# Editing a minibinder against the ribonuclease P protein component of Pontimonas

Target sequence: MLPAQHRITRGEDYRRVLGRGSKSRTPLGLVSVLDNALGSPRFGFVVSKAVGNAVLRNLVKRRLRAAAQRLLGEPYSVDVVVRAAPGATKVTVAEAEHELRKVLSR

Starting minibinder: YNEYDILYLFFFIVEFYRYLRRRGGGRAARRAITVAAARAYFANDPEFSKFSDSFIEQVLEEFDFEDLEDFVDDMEDQ

Predicted complex (target, then binder):
């Protein structure tokens, strides 16, 4: 579980990231990124039944949270929304961290 | 309609689900999440009104109630 200060918790904020953010297709799935004014990163992970059954969905959620946890000390001032693709079931925590760093780096 | 529209509409549905859960609990919200109910709730929202009923059905099929409930639980809980 990410700390509350690093989670996107308002639907309006999600819609703003999706509408205005820069978009990248990655092995994790679709990643949208929008600058925020907070001085620290916030994340949201959308994992639907397209990814698989409940066991696989929970596995993907846990891996994405673990990867994001490794990035929380970084001074990225962005909101990040990930819509997981089925291929995310094949991505390790280390690989997910790598992909997120790539997206968050300029 | 593209994959971003799917997510965009999903977050309207998240907002509606959160409203219903706060008023009547998770079981009542589960029964109330329908295309007709969402249309009624957002009747005066110009961004929601752009979506067709068939597209709303598509999004509700992609994100079943367990997905919606899990997402909202993660969003609200620590």
């Amino acid at each position: 579980m990410l700390p509350a200060q690093h989670r996107i918790t308002r639907g309006e904020d999600y819609r703003r990231v999706l509408g205005r953010g820069s978009k990248s297709r990655t092995p994790l799935g679709l990643v949208s990124v929008l600058d925020n004014a907070l001085g620290s990163p916030r994340f949201g992970f959308v994992v639907s039944k397209a990814v698989g059954n409940a066991v696989l969905r929970n596995l993907v959620k846990r891996r994405l949270r673990a990867a994001a946890q490794r990035l929380l000390g970084e001074p990225y001032s962005v909101d990040v929304v990930v819509r997981a693709a089925p291929g995310a079931t094949k991505v390790t925590v280390a690989e997910a961290e790598h992909e997120l760093r790539k997206v968050l780096s300029r | 309609y593209n994959e971003y529209d799917i997510l965009y509409l999903f977050f309207f549905i998240v907002e509606f689900y959160r409203y219903l859960r706060r008023r009547g609990g998770g079981r009542a919200a589960r029964r109330a999440i329908t295309v007709a109910a969402a249309r009624a709730y957002f009747a005066n929202d110009p961004e929601f009104s752009k979506f067709s009923d068939s597209f709303i059905e598509q999004v509700l099929e992609e994100f079943d109630f367990e997905d919606l409930e899990d997402f909202v639980d993660d969003m609200e809980d620590q």

All structures and outcomes described here came from computational prediction, and none was measured in an experiment.

## Glu15Asp

The first mutant shortened Glu15, an acid on the binder's first helix that formed a salt bridge with the target's Arg15. Predicted affinity went up, and this mutant became the parent, the design on which further edits were made and against which they were judged.

Asp15 kept the salt bridge, and the backbone of binder Phe11 gained a hydrogen bond to the same arginine. The shorter acid may have held that arginine closer to the helix.

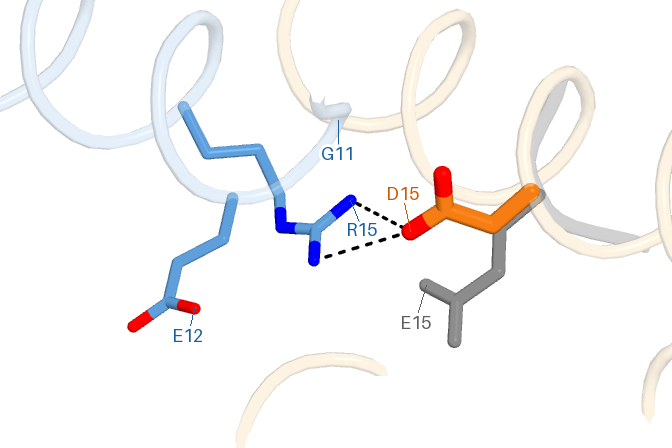
Close-up of Glu15Asp with target Gly11, Glu12 and Arg15, showing the old side chain in gray, the new one in orange and target residues in blue. These views use one predicted model apiece and draw its polar contacts as dashes; only those that persist from model to model count as bonds in the text.

## Leu7Lys

Leu7, also on the first helix, rested against the target's Leu18, Val46 and Arg83. With lysine there, the computed verdict was a severe impairment of binding.

Lys7 touched only Arg83, and the binder shifted, pulling its Glu3 away from target Arg25 and Leu30. A positive charge probably suited neither the hydrophobic patch nor the arginine beside it.

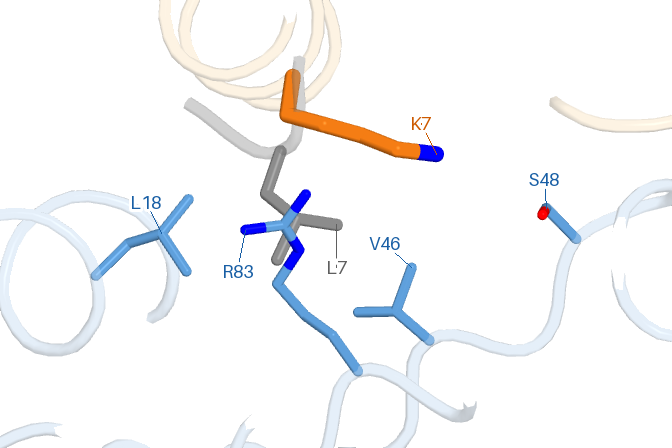
Close-up of Leu7Lys with target Leu18, Val46, Ser48 and Arg83.

## Tyr4Phe

In the parent, Tyr4 lay near the start of the first helix, against target Lys23. Removing its hydroxyl was predicted to make binding much tighter, and the mutant became the new parent, carrying Glu15Asp+Tyr4Phe.

Phe4 packed against Leu30 as well as Lys23. A purely nonpolar ring plausibly sat better between a leucine and the hydrocarbon stem of a lysine. Farther away, binder Phe63 gained contact with target Arg83, although binder Leu7 and Phe10 let go of target Val46.

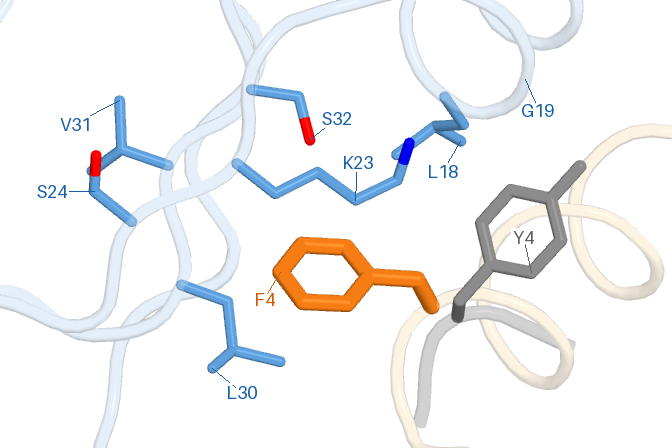
Close-up of Tyr4Phe with target Leu18, Gly19, Lys23, Ser24, Leu30, Val31 and Ser32.

## Asp77Glu

Asp77, in the binder's tail, leaned on target Arg7 and formed a salt bridge with it. Against the parent, the modelled outcome of lengthening this acid was a wash, and the edit was not kept.

Glu77 reached Arg7 only through a hydrogen bond from its own backbone. The salt bridge apparently mattered little, as is common at a flexible, exposed chain end.

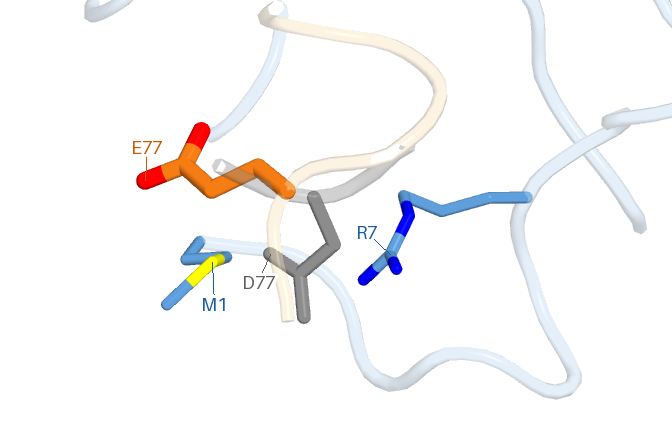
Close-up of Asp77Glu with target Met1 and Arg7.

## Phe63Leu

Phe63, in the loop between the binder's fourth and fifth helices, packed against target Val46, Ser48 and Arg83. Predicted affinity for the leucine mutant went down.

Leu63 made no consistent contact with the target. Its neighbors Glu61 and Glu62 lost their backbone hydrogen bonds to target Lys49, and Glu62 its salt bridge with Arg83. The phenyl ring seemed to have the reach and shape to seat this loop.

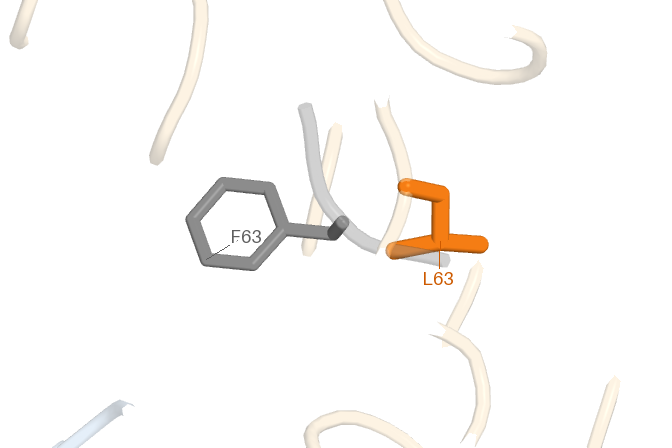
Close-up of Phe63Leu, with the parent binder laid onto the mutant's pose and no target residues drawn.

## Tyr8Met

Tyr8, on the first helix, lay against target Arg15. Introducing methionine was predicted to impair binding greatly.

Met8 still touched Arg15 and added target Leu18, but the backbone hydrogen bond from binder Phe11 to Arg15 disappeared. An aromatic face can support an arginine's flat, charged head, which a flexible methionine probably did less well.

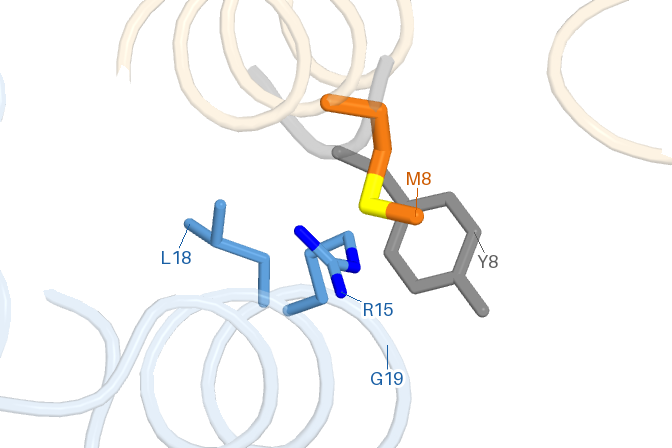
Close-up of Tyr8Met with target Arg15, Leu18 and Gly19.

## Leu7Met

In this parent, Leu7 touched target Leu18 and Arg83. Replacing it with methionine was expected to make binding much weaker.

Met7 had the same partners, while binder Glu62 and Asp67 lost polar links to target Lys49. The local contacts did not explain so large a drop, though leucine's branched shape may have mattered as well as its hydrophobicity.

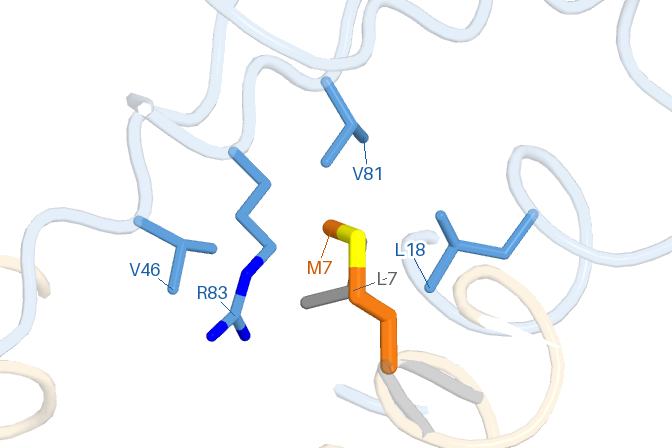
Close-up of Leu7Met with target Leu18, Val46, Val81 and Arg83.

## Asp67Asn

Asp67, on the fifth helix, packed against target Ser48 and Lys49, bonding to both the backbone and the charged side chain of that lysine. The computed outcome for its neutral counterpart, asparagine, was a large loss relative to the parent.

Asn67 stayed against Ser48 and hydrogen-bonded to the backbone of target Val47 and Lys49, but could form no salt bridge. Hydrogen bonds evidently could not replace a negative charge in this strongly basic region.

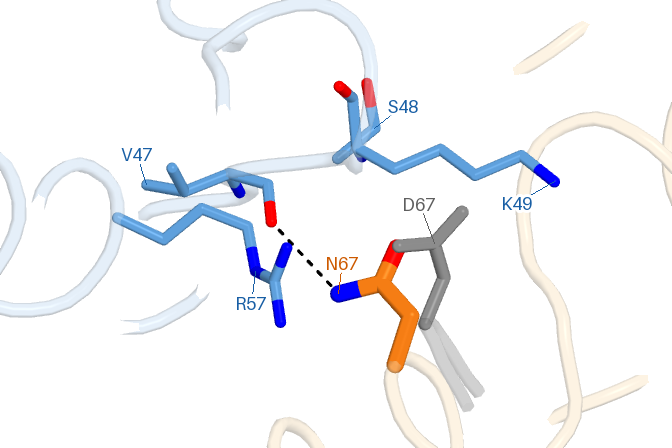
Close-up of Asp67Asn with target Val47, Ser48, Lys49 and Arg57.

## Arg18Tyr

The binder's Arg18, farther along the first helix, donated a hydrogen bond to the backbone of target Thr9. With tyrosine in its place, predicted affinity fell.

Tyr18 found no lasting partner on the target. Arginine's long, flexible side chain could probably reach a backbone carbonyl that the stiffer ring could not.

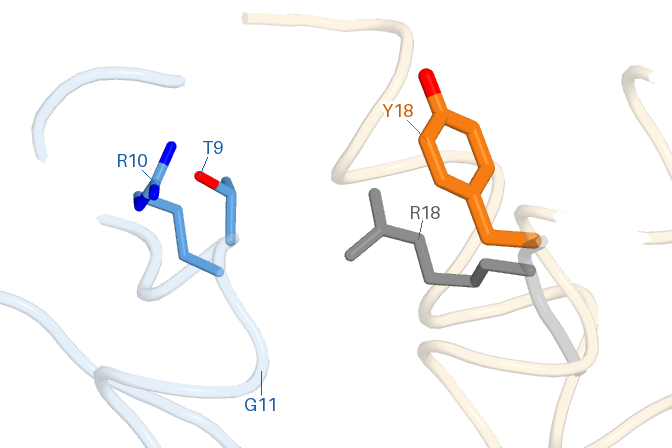
Close-up of Arg18Tyr with target Thr9, Arg10 and Gly11.

## Glu3Arg

Glu3, at the start of the first helix, formed a salt bridge with target Arg25 and packed against Leu30. When its charge was reversed, the modelled verdict was a major impairment.

Arg3 lost both contacts and made only a backbone hydrogen bond to target Arg83. Repulsion was a likely cause, since the edit put a long, positive side chain near Arg25 and Arg83.

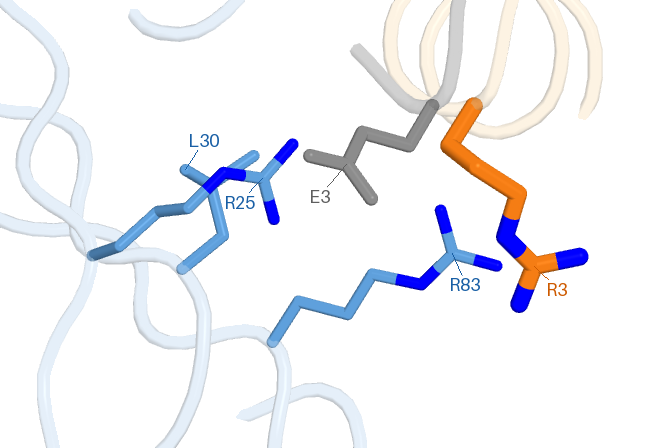
Close-up of Glu3Arg with target Arg25, Leu30 and Arg83.

## Glu3Trp

The same glutamate, with its links to target Arg25 and Leu30, was next changed to tryptophan. This edit was predicted to make binding far weaker.

Trp3 packed against Leu30 and Arg83, with no bond to Arg25. Binder Phe4 came off Leu30 and met target Leu18 and Gly19, suggesting that the bulky indole had crowded its neighbor out of a favorable position.

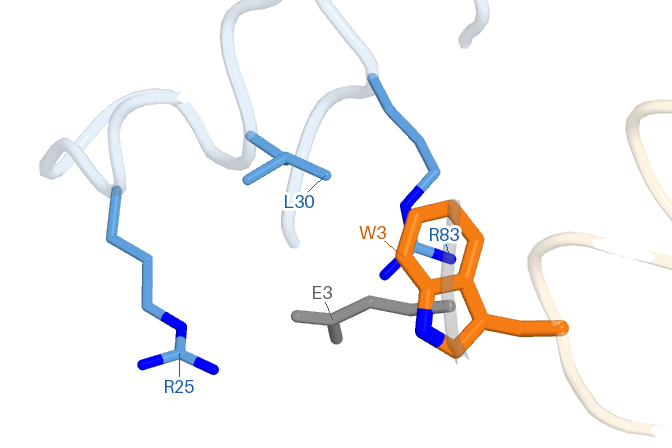
Close-up of Glu3Trp with target Arg25, Leu30 and Arg83.

## Glu62Trp

Glu62, on the fourth helix, formed a salt bridge with target Arg83 and a hydrogen bond from its backbone to Lys49. Compared with the parent, the predicted outcome for tryptophan was a heavy loss.

Trp62 held no stable contact with the target, and binder Glu61 and Asp67 also lost bonds to Lys49. Trading an acid for a large neutral ring probably removed an electrostatic anchor and unsettled the surrounding segment.

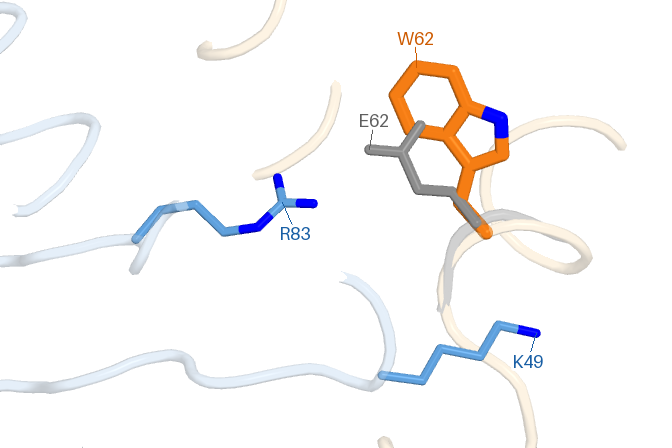
Close-up of Glu62Trp with target Lys49 and Arg83.

## Phe63Trp

This mutant enlarged the loop's Phe63, which lay on target Val46, Ser48 and Arg83. Predicted affinity dropped sharply.

Trp63 packed along target Val46, Val47 and Ser48 but left Arg83, while binder Glu61, Glu62 and Asp64 all lost bonds to target Lys49. Together with the leucine mutant, this suggested a closely fitted site, where either a smaller or a larger side chain disturbed the loop.

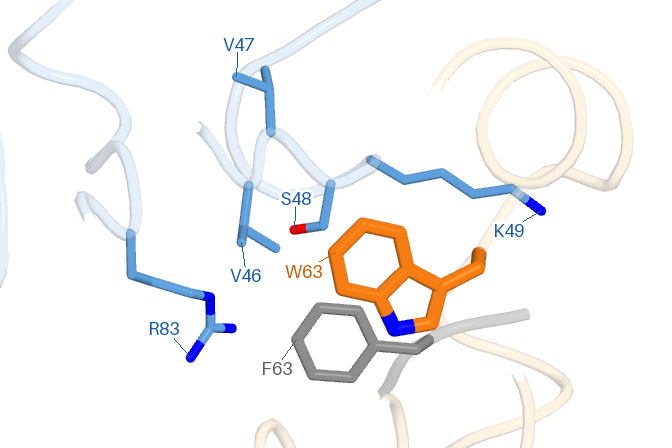
Close-up of Phe63Trp with target Val46, Val47, Ser48, Lys49 and Arg83.

## Leu7Trp

Leu7, against target Leu18 and Arg83, was this time replaced with tryptophan. The computed verdict was that binding would be badly impaired.

Trp7 lay on target Val46 and Ser48 instead. Binder Glu3 lost target Arg25 and Leu30, and binder Phe4 lost Lys23, as though the large ring had displaced the end of the helix. With lysine and methionine also disfavored, the site appeared to need leucine's compact, nonpolar shape.

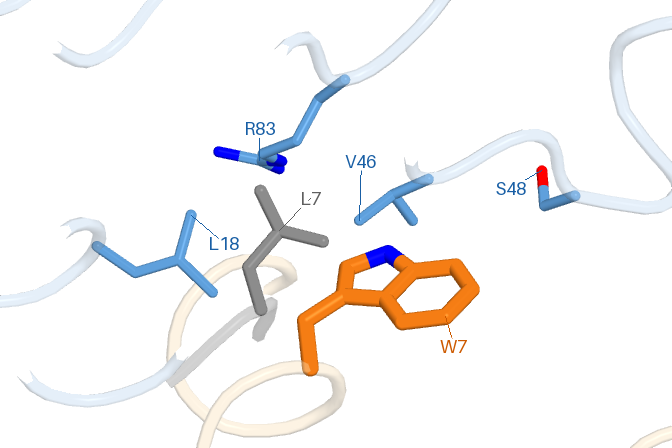
Close-up of Leu7Trp with target Leu18, Val46, Ser48 and Arg83.

## Phe71Met

Phe71, on the fifth helix, packed against target Tyr14 and Val46. Methionine there was predicted to make binding tighter, and this mutant, Glu15Asp+Tyr4Phe+Phe71Met, became the parent.

Met71 kept both partners, and binder Met75 gained contact with target Arg10. A flexible chain may have fitted the hydrophobic patch more easily than a rigid ring. The gain came even though binder Phe63 left Val46 and binder Asp67 lost its salt bridge with Lys49, so that particular ion pair was apparently dispensable.

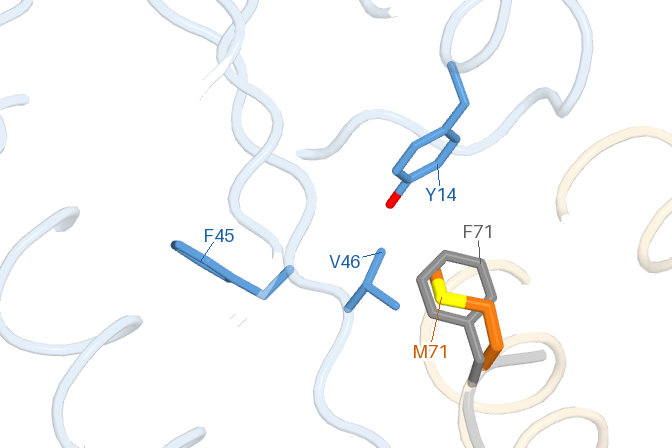
Close-up of Phe71Met with target Tyr14, Phe45 and Val46.

## Glu3Gln

Glu3, still paired with target Arg25 and resting on Leu30, was changed to its neutral amide. Against the new parent, the modelled outcome was essentially even, and the edit was not carried forward.

Gln3 kept the Leu30 contact and hydrogen-bonded to target Arg83 in place of the salt bridge. The negative charge therefore seemed optional, and the arginine and tryptophan mutants had more likely suffered from positive charge and bulk.

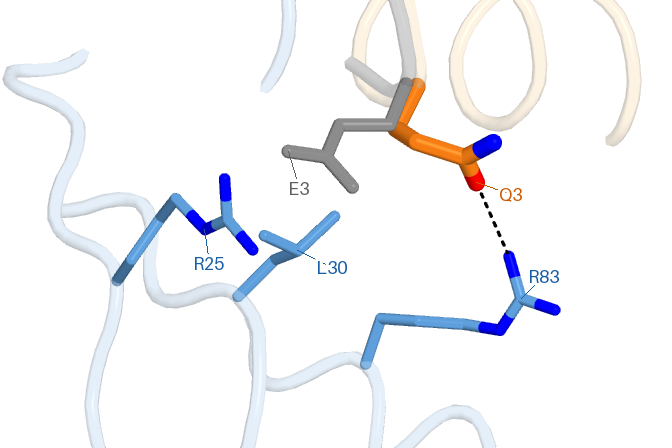
Close-up of Glu3Gln with target Arg25, Leu30 and Arg83.

## Phe4Lys

Phe4, packed against target Lys23 and Leu30, was changed to lysine. Predicted affinity went down steeply.

Lys4 touched only Lys23, and binder Glu3 also lost its contact with Leu30. The edit likely both uncovered the leucine and brought like charges together, consistent with the earlier preference for phenylalanine over the more polar tyrosine.

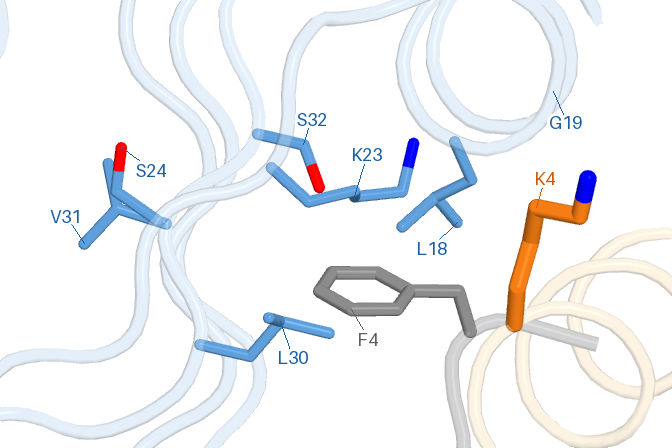
Close-up of Phe4Lys with target Leu18, Gly19, Lys23, Ser24, Leu30, Val31 and Ser32.

## The final design

The best design overall was Glu15Asp+Tyr4Phe+Phe71Met. Its interface was modelled with confidence, and it was predicted to bind far better than the starting minibinder.

Final sequence: YNEFDILYLFFFIVDFYRYLRRRGGGRAARRAITVAAARAYFANDPEFSKFSDSFIEQVLEEFDFEDLEDMVDDMEDQ

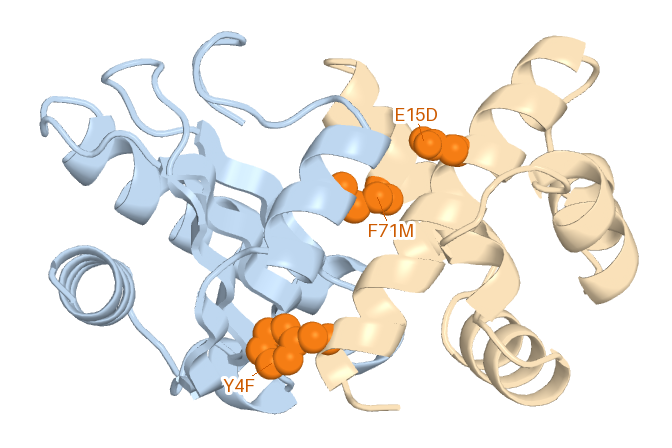
The whole final complex, with the target in pale blue, the binder in pale orange and the side chains that differ from the start as orange spheres.

## What this target wants from a binder

The predictions favored closely fitted nonpolar side chains on the target's Tyr14, Leu18, Leu30 and Val46. On the binder, that meant phenylalanine at position 4, leucine at 7 and methionine at 71, with phenylalanine at 63 seating the loop against target Ser48 and Arg83. Binder Phe11 and Met75 also contributed to the packing but were never varied.

Around this core, the predictions favored partners for the target's basic residues. Target Arg15 was best served by binder Tyr8 and the short acid Asp15, target Arg83 by binder Glu62, and the region around target Lys49 by binder Asp67. The binder's Arg18 was a useful positive residue, reaching the backbone of target Thr9. Position 3 accepted glutamate or glutamine, and position 77 either acid.

The changes to avoid, according to the predictions, were positive charge at binder positions 3, 4 and 7, tryptophan at 3, 7, 62 and 63, and removal of the acid at 62 or 67. Even mild substitutions were disfavored at 7, 8 and 63, where side-chain shape appeared to matter as much as general chemistry.